User: Which surface does this nanobody cover on its target, a DUF3293 domain-containing protein from Pseudomonadota?

Target: MTLKVGLFSSALANLHKTFHVECSVFTTAFNPFSCVVDDDINIARQALLKQDLLEQGLIFIEGIGRHPSGNWPGEPSLLVLGVPLKAAKNLGTRYEQNAVIWNGLDAVPQLMLLR

Starting nanobody: DVQLVESGGGLVQAGGSLRLSCAASGFTFSDKQMYWGRQAPGKGREWVSGIGLTPGITAYASSVKGRFTISRDNAKNTLYLQMNNLKPEDTALYYCVKLRVSPDSYYLGGEDAYYWGQGTQVTVSS

Folding the sequences together gives this model.
């Protein structure tokens, strides 16, 4: 399944239906504010994010985040189910991200700038 | 200025315990994720543990999970590492770590991405 900002995703709509949720957020703890840090620190940050989600009882699916114009190998990322927009922005801000991708009822991924 | 000062290291027999402390200043401590790293003689640095902003949000390297406990006291601006059941392979210089990042910190890398303390030595004898 590939999510593209601004494009309807039937796979995402089906995923929301399957898990009985109306929204989701795609985010990461890697490279805070787009600052490249060591791999082991990024792994630690992602572990903290996963623990945070588990403590809240949230279900997430692992994925890869890629910039459309970049040739980066991508960043390990999480699709977190059932996170309303305000909570999604708070989550991204907590992990020092510039943006998150939020998916609402229409299953059209939206880039949400946090700063 | 950001300052990180580690203490609590020492010589201990295998199976023993130590508690490390890191006094932090120069930033809003409660707003930042904090980490412990270590460097054994002749080896590179490795991460040990990290702690988030919400109580109980912690992460550990597999080599220390179940033996080490990271904690923080935001009122005292202090980070802790409780080390139990110490092994000779835990012998290292232990560092408190904070990321040097902000919304304006594009493309920082290497040593410029971090603040490090001077470290506190932990030596575990067999």

Advisor: It covers the target's helical face from D40 to E55, the preceding loop from P32 to D38, and a patch around Y95. Numbering is sequential along each chain, not by an antibody scheme. All structures and outcomes here are computed, not measured. Each design alters the parent, the best nanobody so far.

User: In CDR1, Y35 packs against target I41, A44 and R45 and hydrogen-bonds to R45; in CDR2, G52 grazes target L48. Does Y35→I + G52→V undermine predicted binding?

Advisor: Yes, it undermines it, and no reliable pose emerges. Losing the hydrogen bond may matter, but either replacement could be responsible.

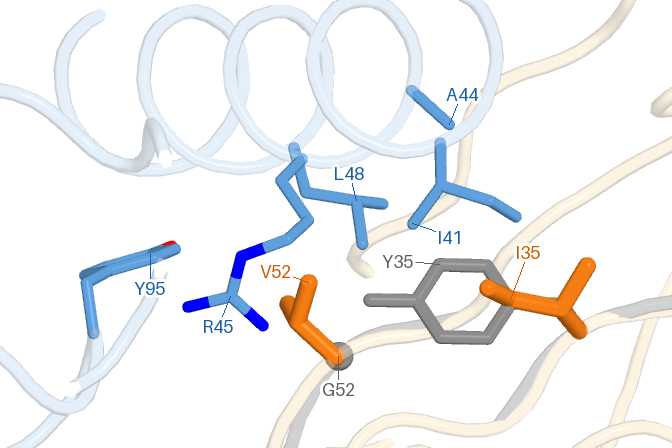
Y35→I + G52→V overlaid on the parent's pose near target I41, R45 and L48, with old side chains gray, new ones orange and target residues blue. These views use one predicted model apiece and draw its polar contacts as dashes; the text goes by what most predictions agree on, which may be fewer bonds.

User: V101 in CDR3 rests against target P32 and C35. Is V101→G predicted to bind tighter, looser or the same?

Advisor: Looser, with uncertain placement. Glycine probably sacrifices nonpolar packing and makes the loop floppier.

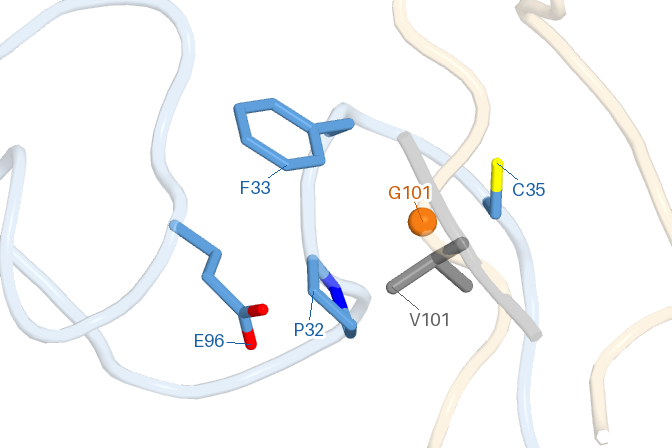
V101→G beside target P32, F33 and C35.

User: K32 in CDR1 brushes target E96, while Y114 in CDR3 hydrogen-bonds to target D38 and packs against D38 and I41. Will K32→R + Y114→V engage the target more strongly?

Advisor: No, less strongly in the prediction, and the pose is unsettled. Valine cannot supply tyrosine's hydroxyl, a plausible cause that this pair does not isolate.

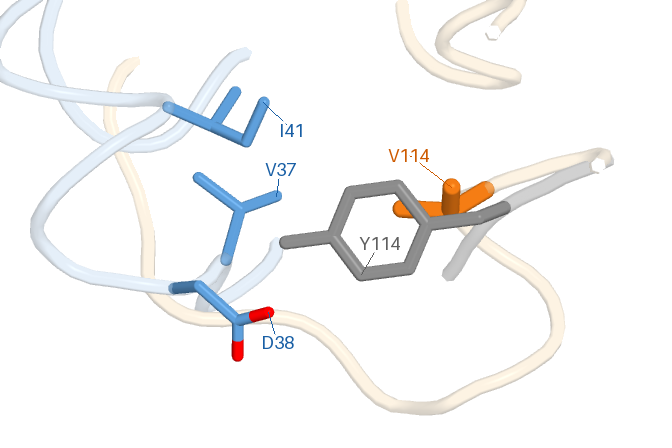
Y114→V overlaid on the parent's pose near target V37, D38 and I41.

User: I57 in CDR2 lies against target L48, Q51, D52 and E55. Does I57→V weaken the interaction?

Advisor: No, the modelled interaction tightens, and this design becomes the parent. Valine keeps target L48 and D52 while releasing Q51 and E55. A smaller nonpolar group may suit this largely polar stretch.

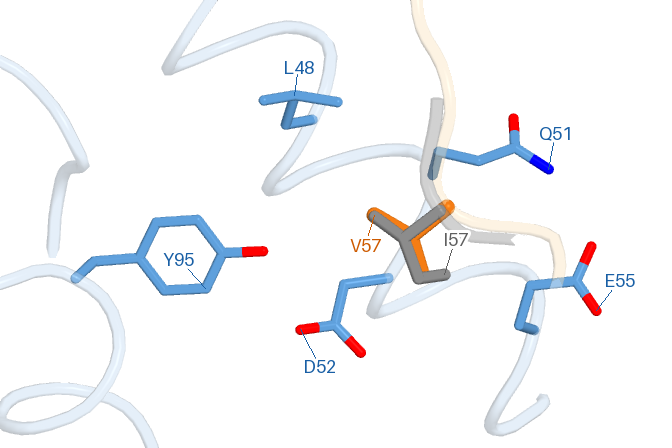
I57→V beside target L48, Q51, D52 and E55.

User: T54 in CDR2 just reaches target D52. Does T54→K undermine what the parent does well?

Advisor: Yes, predicted binding falls sharply, with no dependable pose. Despite the nearby aspartate, lysine may be too long or be repelled by target R94.

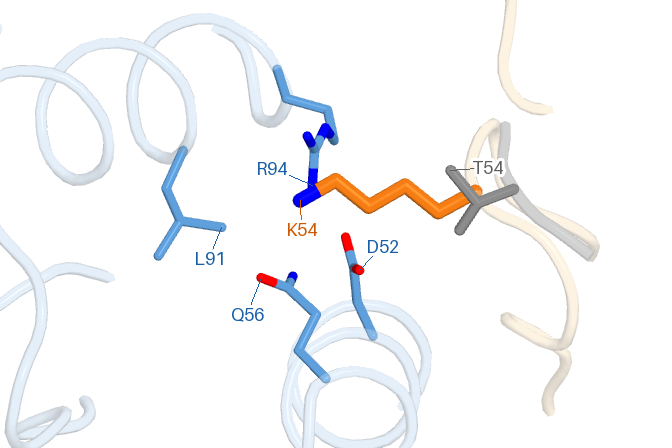
T54→K overlaid on the parent's pose near target D52 and R94.

User: E111 in CDR3 has no lasting target contact. What is the verdict on T54→K + E111→S, again altering the threonine near target D52?

Advisor: Much looser predicted binding, without a clear pose. The lysine alone already does comparable harm, and serine does not rescue it.

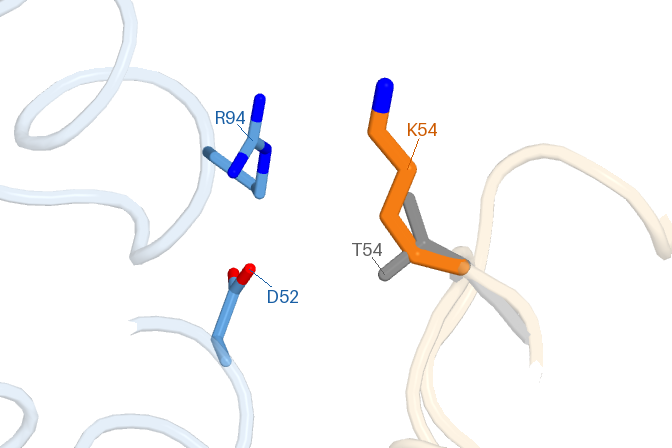
T54→K overlaid on the parent's pose beside target D52 and R94.

User: L108 in CDR3 skims target V36. Will L108→I give stronger engagement?

Advisor: No, weaker engagement is expected, and placement is uncertain. So slight a contact does not explain the loss.

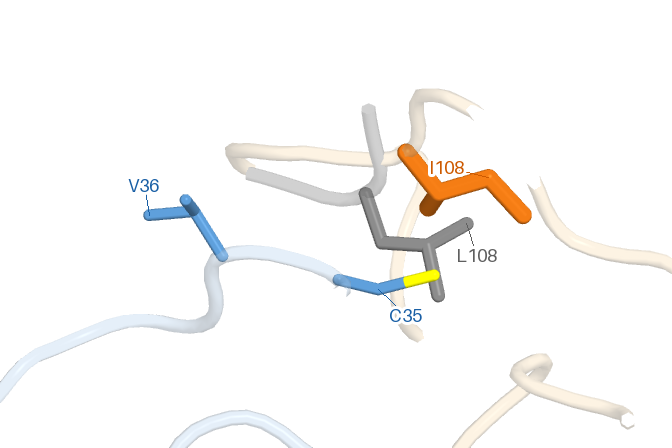
L108→I beside target C35 and V36.

User: In CDR2, I51 grazes target L48 and P55 makes no steady contact. Does I51→F + P55→L weaken the interaction?

Advisor: Yes, it greatly weakens the computed interaction, leaving no trustworthy pose. Added bulk or the loss of proline's rigidity could reshape CDR2.

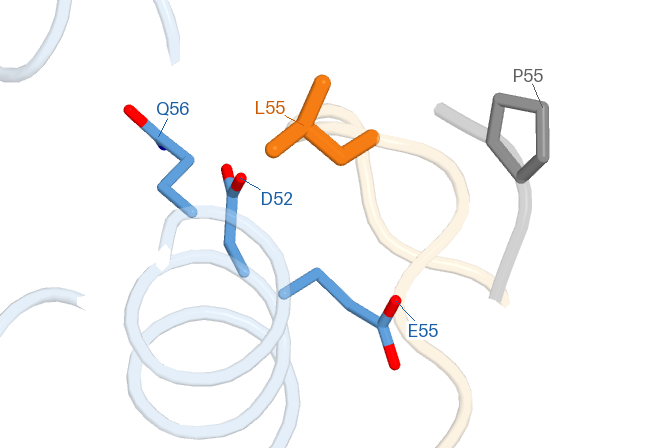
P55→L overlaid on the parent's pose near target D52, E55 and Q56.

User: G110 in CDR3 lightly meets target D38. Does G110→L undermine the parent's hold?

Advisor: Yes, severely, according to the prediction, and the pose is unresolved. The loop may need glycine's flexibility or lack room for leucine.

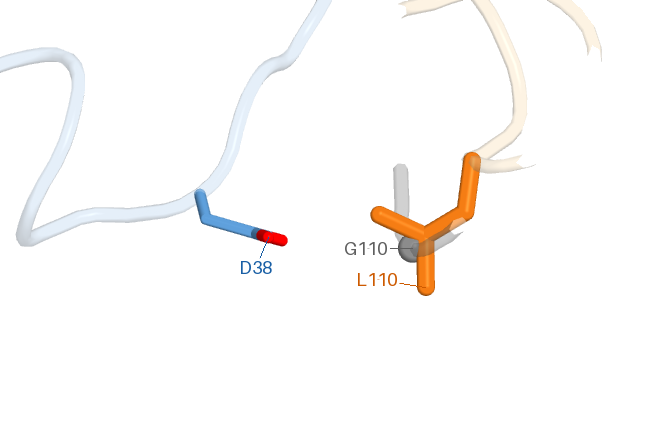
G110→L overlaid on the parent's pose near target D38.

User: Q33 in CDR1 hydrogen-bonds to target R45 and packs against L48 and Y95. Is Q33→I tighter, looser or the same?

Advisor: Tighter, as modelled, so it joins V57 in the parent. Isoleucine retains only target Y95, while binder Y35 regains packing against target I41. Nonpolar contact with the aromatic ring may outweigh the lost hydrogen bond.

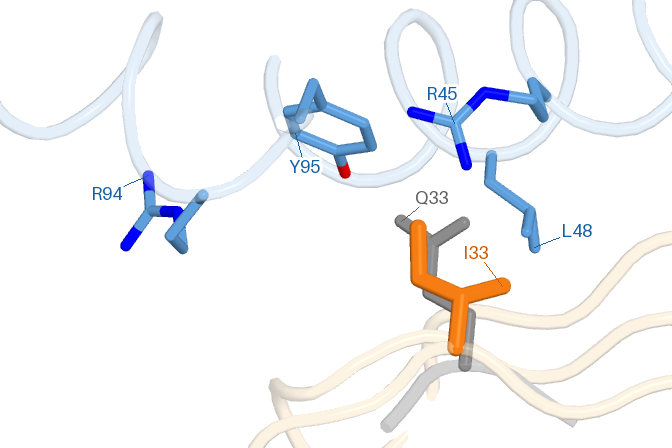
Q33→I beside target R45, L48 and Y95.

User: In CDR3, D112 has no stable contact and A113 brushes target V36 and V37. Will D112→G + A113→L engage more strongly?

Advisor: No, about as strongly in the prediction, so the parent stays. L113 packs against target V37, and binder T54 gains a hydrogen bond to target R94. Extra flexibility from glycine might offset these gains.

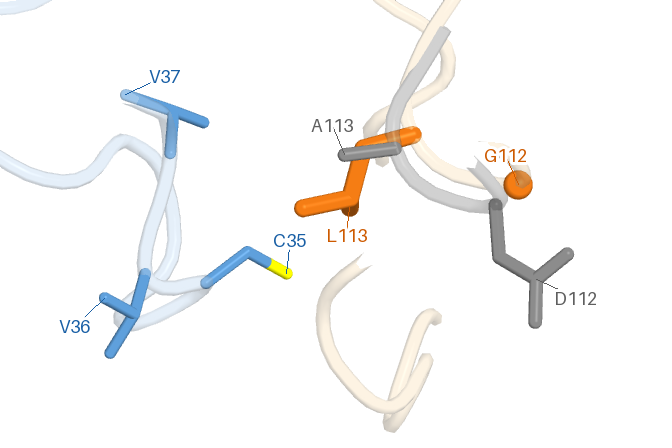
D112→G + A113→L near target C35, V36 and V37.

User: In CDR3, P103 now packs against target F33 and R115, with a backbone hydrogen bond to R115, and S105 skims target C35. Does P103→E + S105→V weaken the interaction?

Advisor: Yes, the predicted interaction is far weaker, with no convincing pose. Glutamate may sit poorly against the aromatic ring, though valine could contribute too.

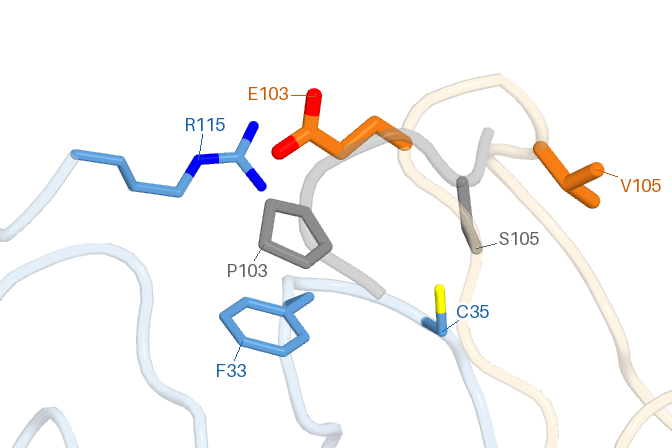
P103→E + S105→V overlaid on the parent's pose near target F33, C35 and R115.

User: Binder Y114 hydrogen-bonds to the backbone and side chain of target D38 and packs against D38 and I41. Does Y114→L alone undermine binding?

Advisor: Yes, the predicted loss is large, and placement becomes unreliable. Leucine is hydrophobic but lacks the ring and hydroxyl, which this site probably needs.

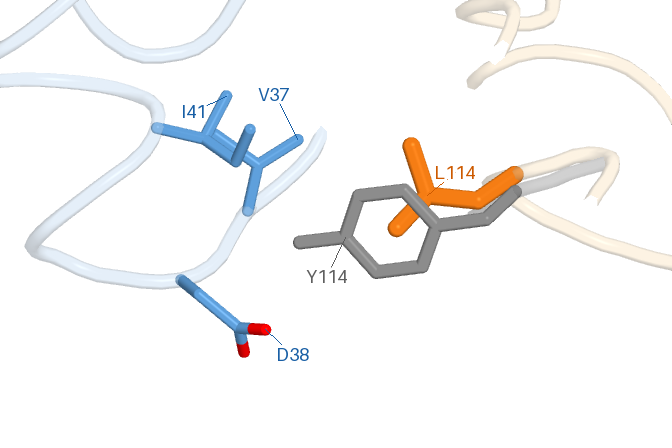
Y114→L overlaid on the parent's pose near target V37, D38 and I41.

User: Binder Y35 lies against target I41 and R45, hydrogen-bonding to R45, and G109 in CDR3 grazes target V36. What is the verdict on Y35→R + G109→N?

Advisor: Far looser, as computed, with no settled pose. Arginine may repel target R45, although losing the glycine could also strain CDR3.

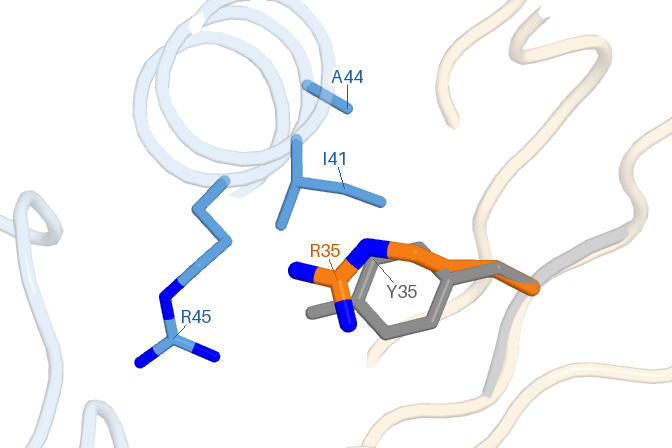
Y35→R overlaid on the parent's pose near target I41, A44 and R45.

User: Will P103→Q, replacing the proline against target F33 and R115, let the binder engage more strongly?

Advisor: No, it is predicted to engage less strongly. Glutamine keeps the same packing partners and backbone hydrogen bond, so the contacts do not explain this. Proline may help by holding the loop in shape.

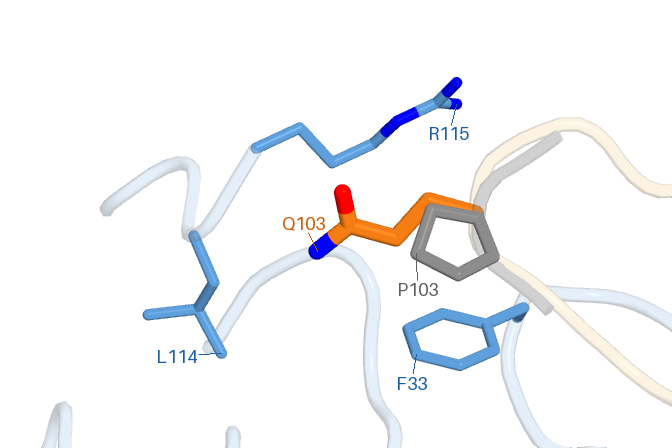
P103→Q beside target F33, L114 and R115.

User: In CDR3, Y106 just reaches target C35, and A113 brushes target V36 and V37. Does Y106→R + A113→L weaken the interaction?

Advisor: No, the predicted interaction tightens, and both replacements enter the parent. L113 packs against target V37, while R106 lightly meets target F33, S34 and C35. The nonpolar packing plausibly helps, but L113 brought no net gain alongside G112, so neither replacement earns sole credit.

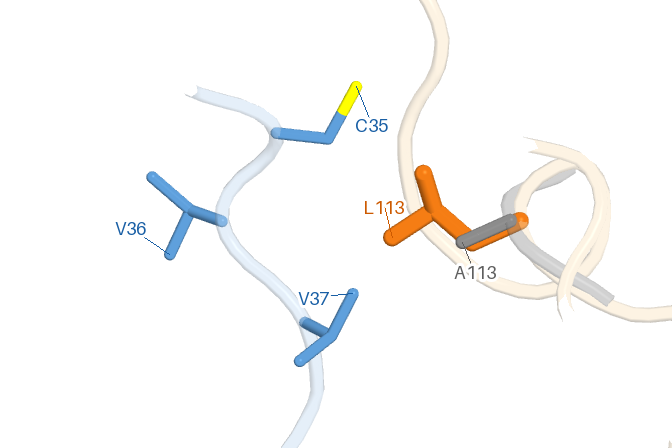
A113→L beside target C35, V36 and V37.

User: Binder L113 now rests on target V37. Does L113→F undermine what the parent does well?

Advisor: Yes, it undermines modelled binding, so leucine stays. Phenylalanine reaches target C35 as well as V37, but its rigid, larger ring may fit less comfortably.

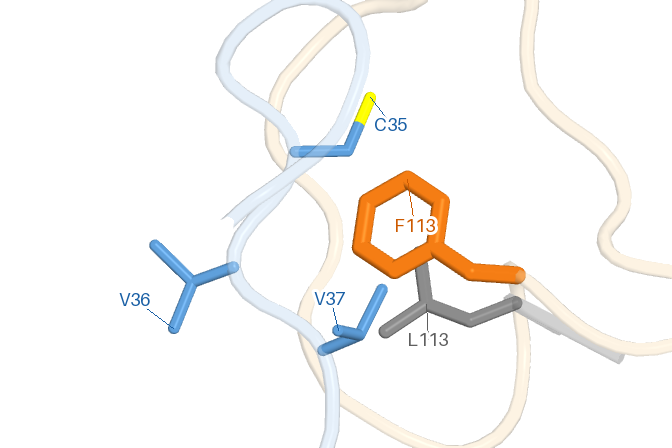
L113→F beside target C35, V36 and V37.

User: Which design is best overall?

Advisor: The one carrying Q33→I + I57→V + Y106→R + A113→L. Its predicted binding is far better than the starting nanobody's, with moderate confidence in the interface.

Its sequence: DVQLVESGGGLVQAGGSLRLSCAASGFTFSDKIMYWGRQAPGKGREWVSGIGLTPGVTAYASSVKGRFTISRDNAKNTLYLQMNNLKPEDTALYYCVKLRVSPDSRYLGGEDLYYWGQGTQVTVSS

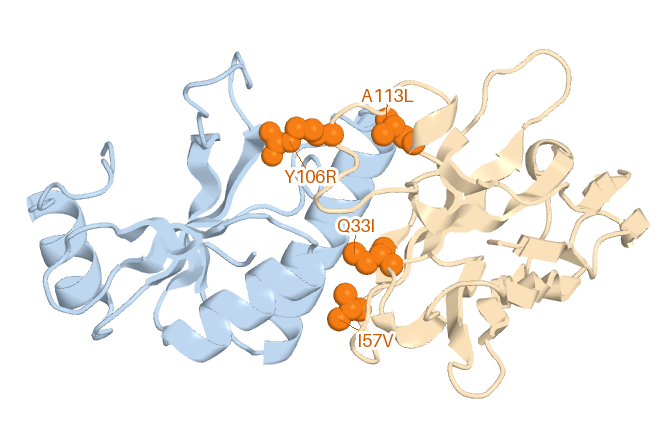
The whole complex, with the target pale blue, the binder pale orange and the replaced side chains as orange spheres.

User: What does this target want from a binder?

Advisor: The predictions favor tyrosine at binder position 114, hydrogen-bonding to target D38, and probably at 35, against target I41 and R45, though Y35 is never replaced alone. Around them they favor moderately sized nonpolar side chains: I33 on target Y95, V57 on target L48 and D52, V101 and P103 on the target loop around F33, and leucine over phenylalanine at 113, on target V37. Binder W47, L53, A59 and L99 also pack against the target's helices, but their alternatives are untested.

The predictions argue against lysine at binder position 54, leucine at 110 and isoleucine at 108, even though the original residues hardly reach the target. They also favor keeping P103 and the side chain of V101, which suggests that loop shape matters alongside direct contact.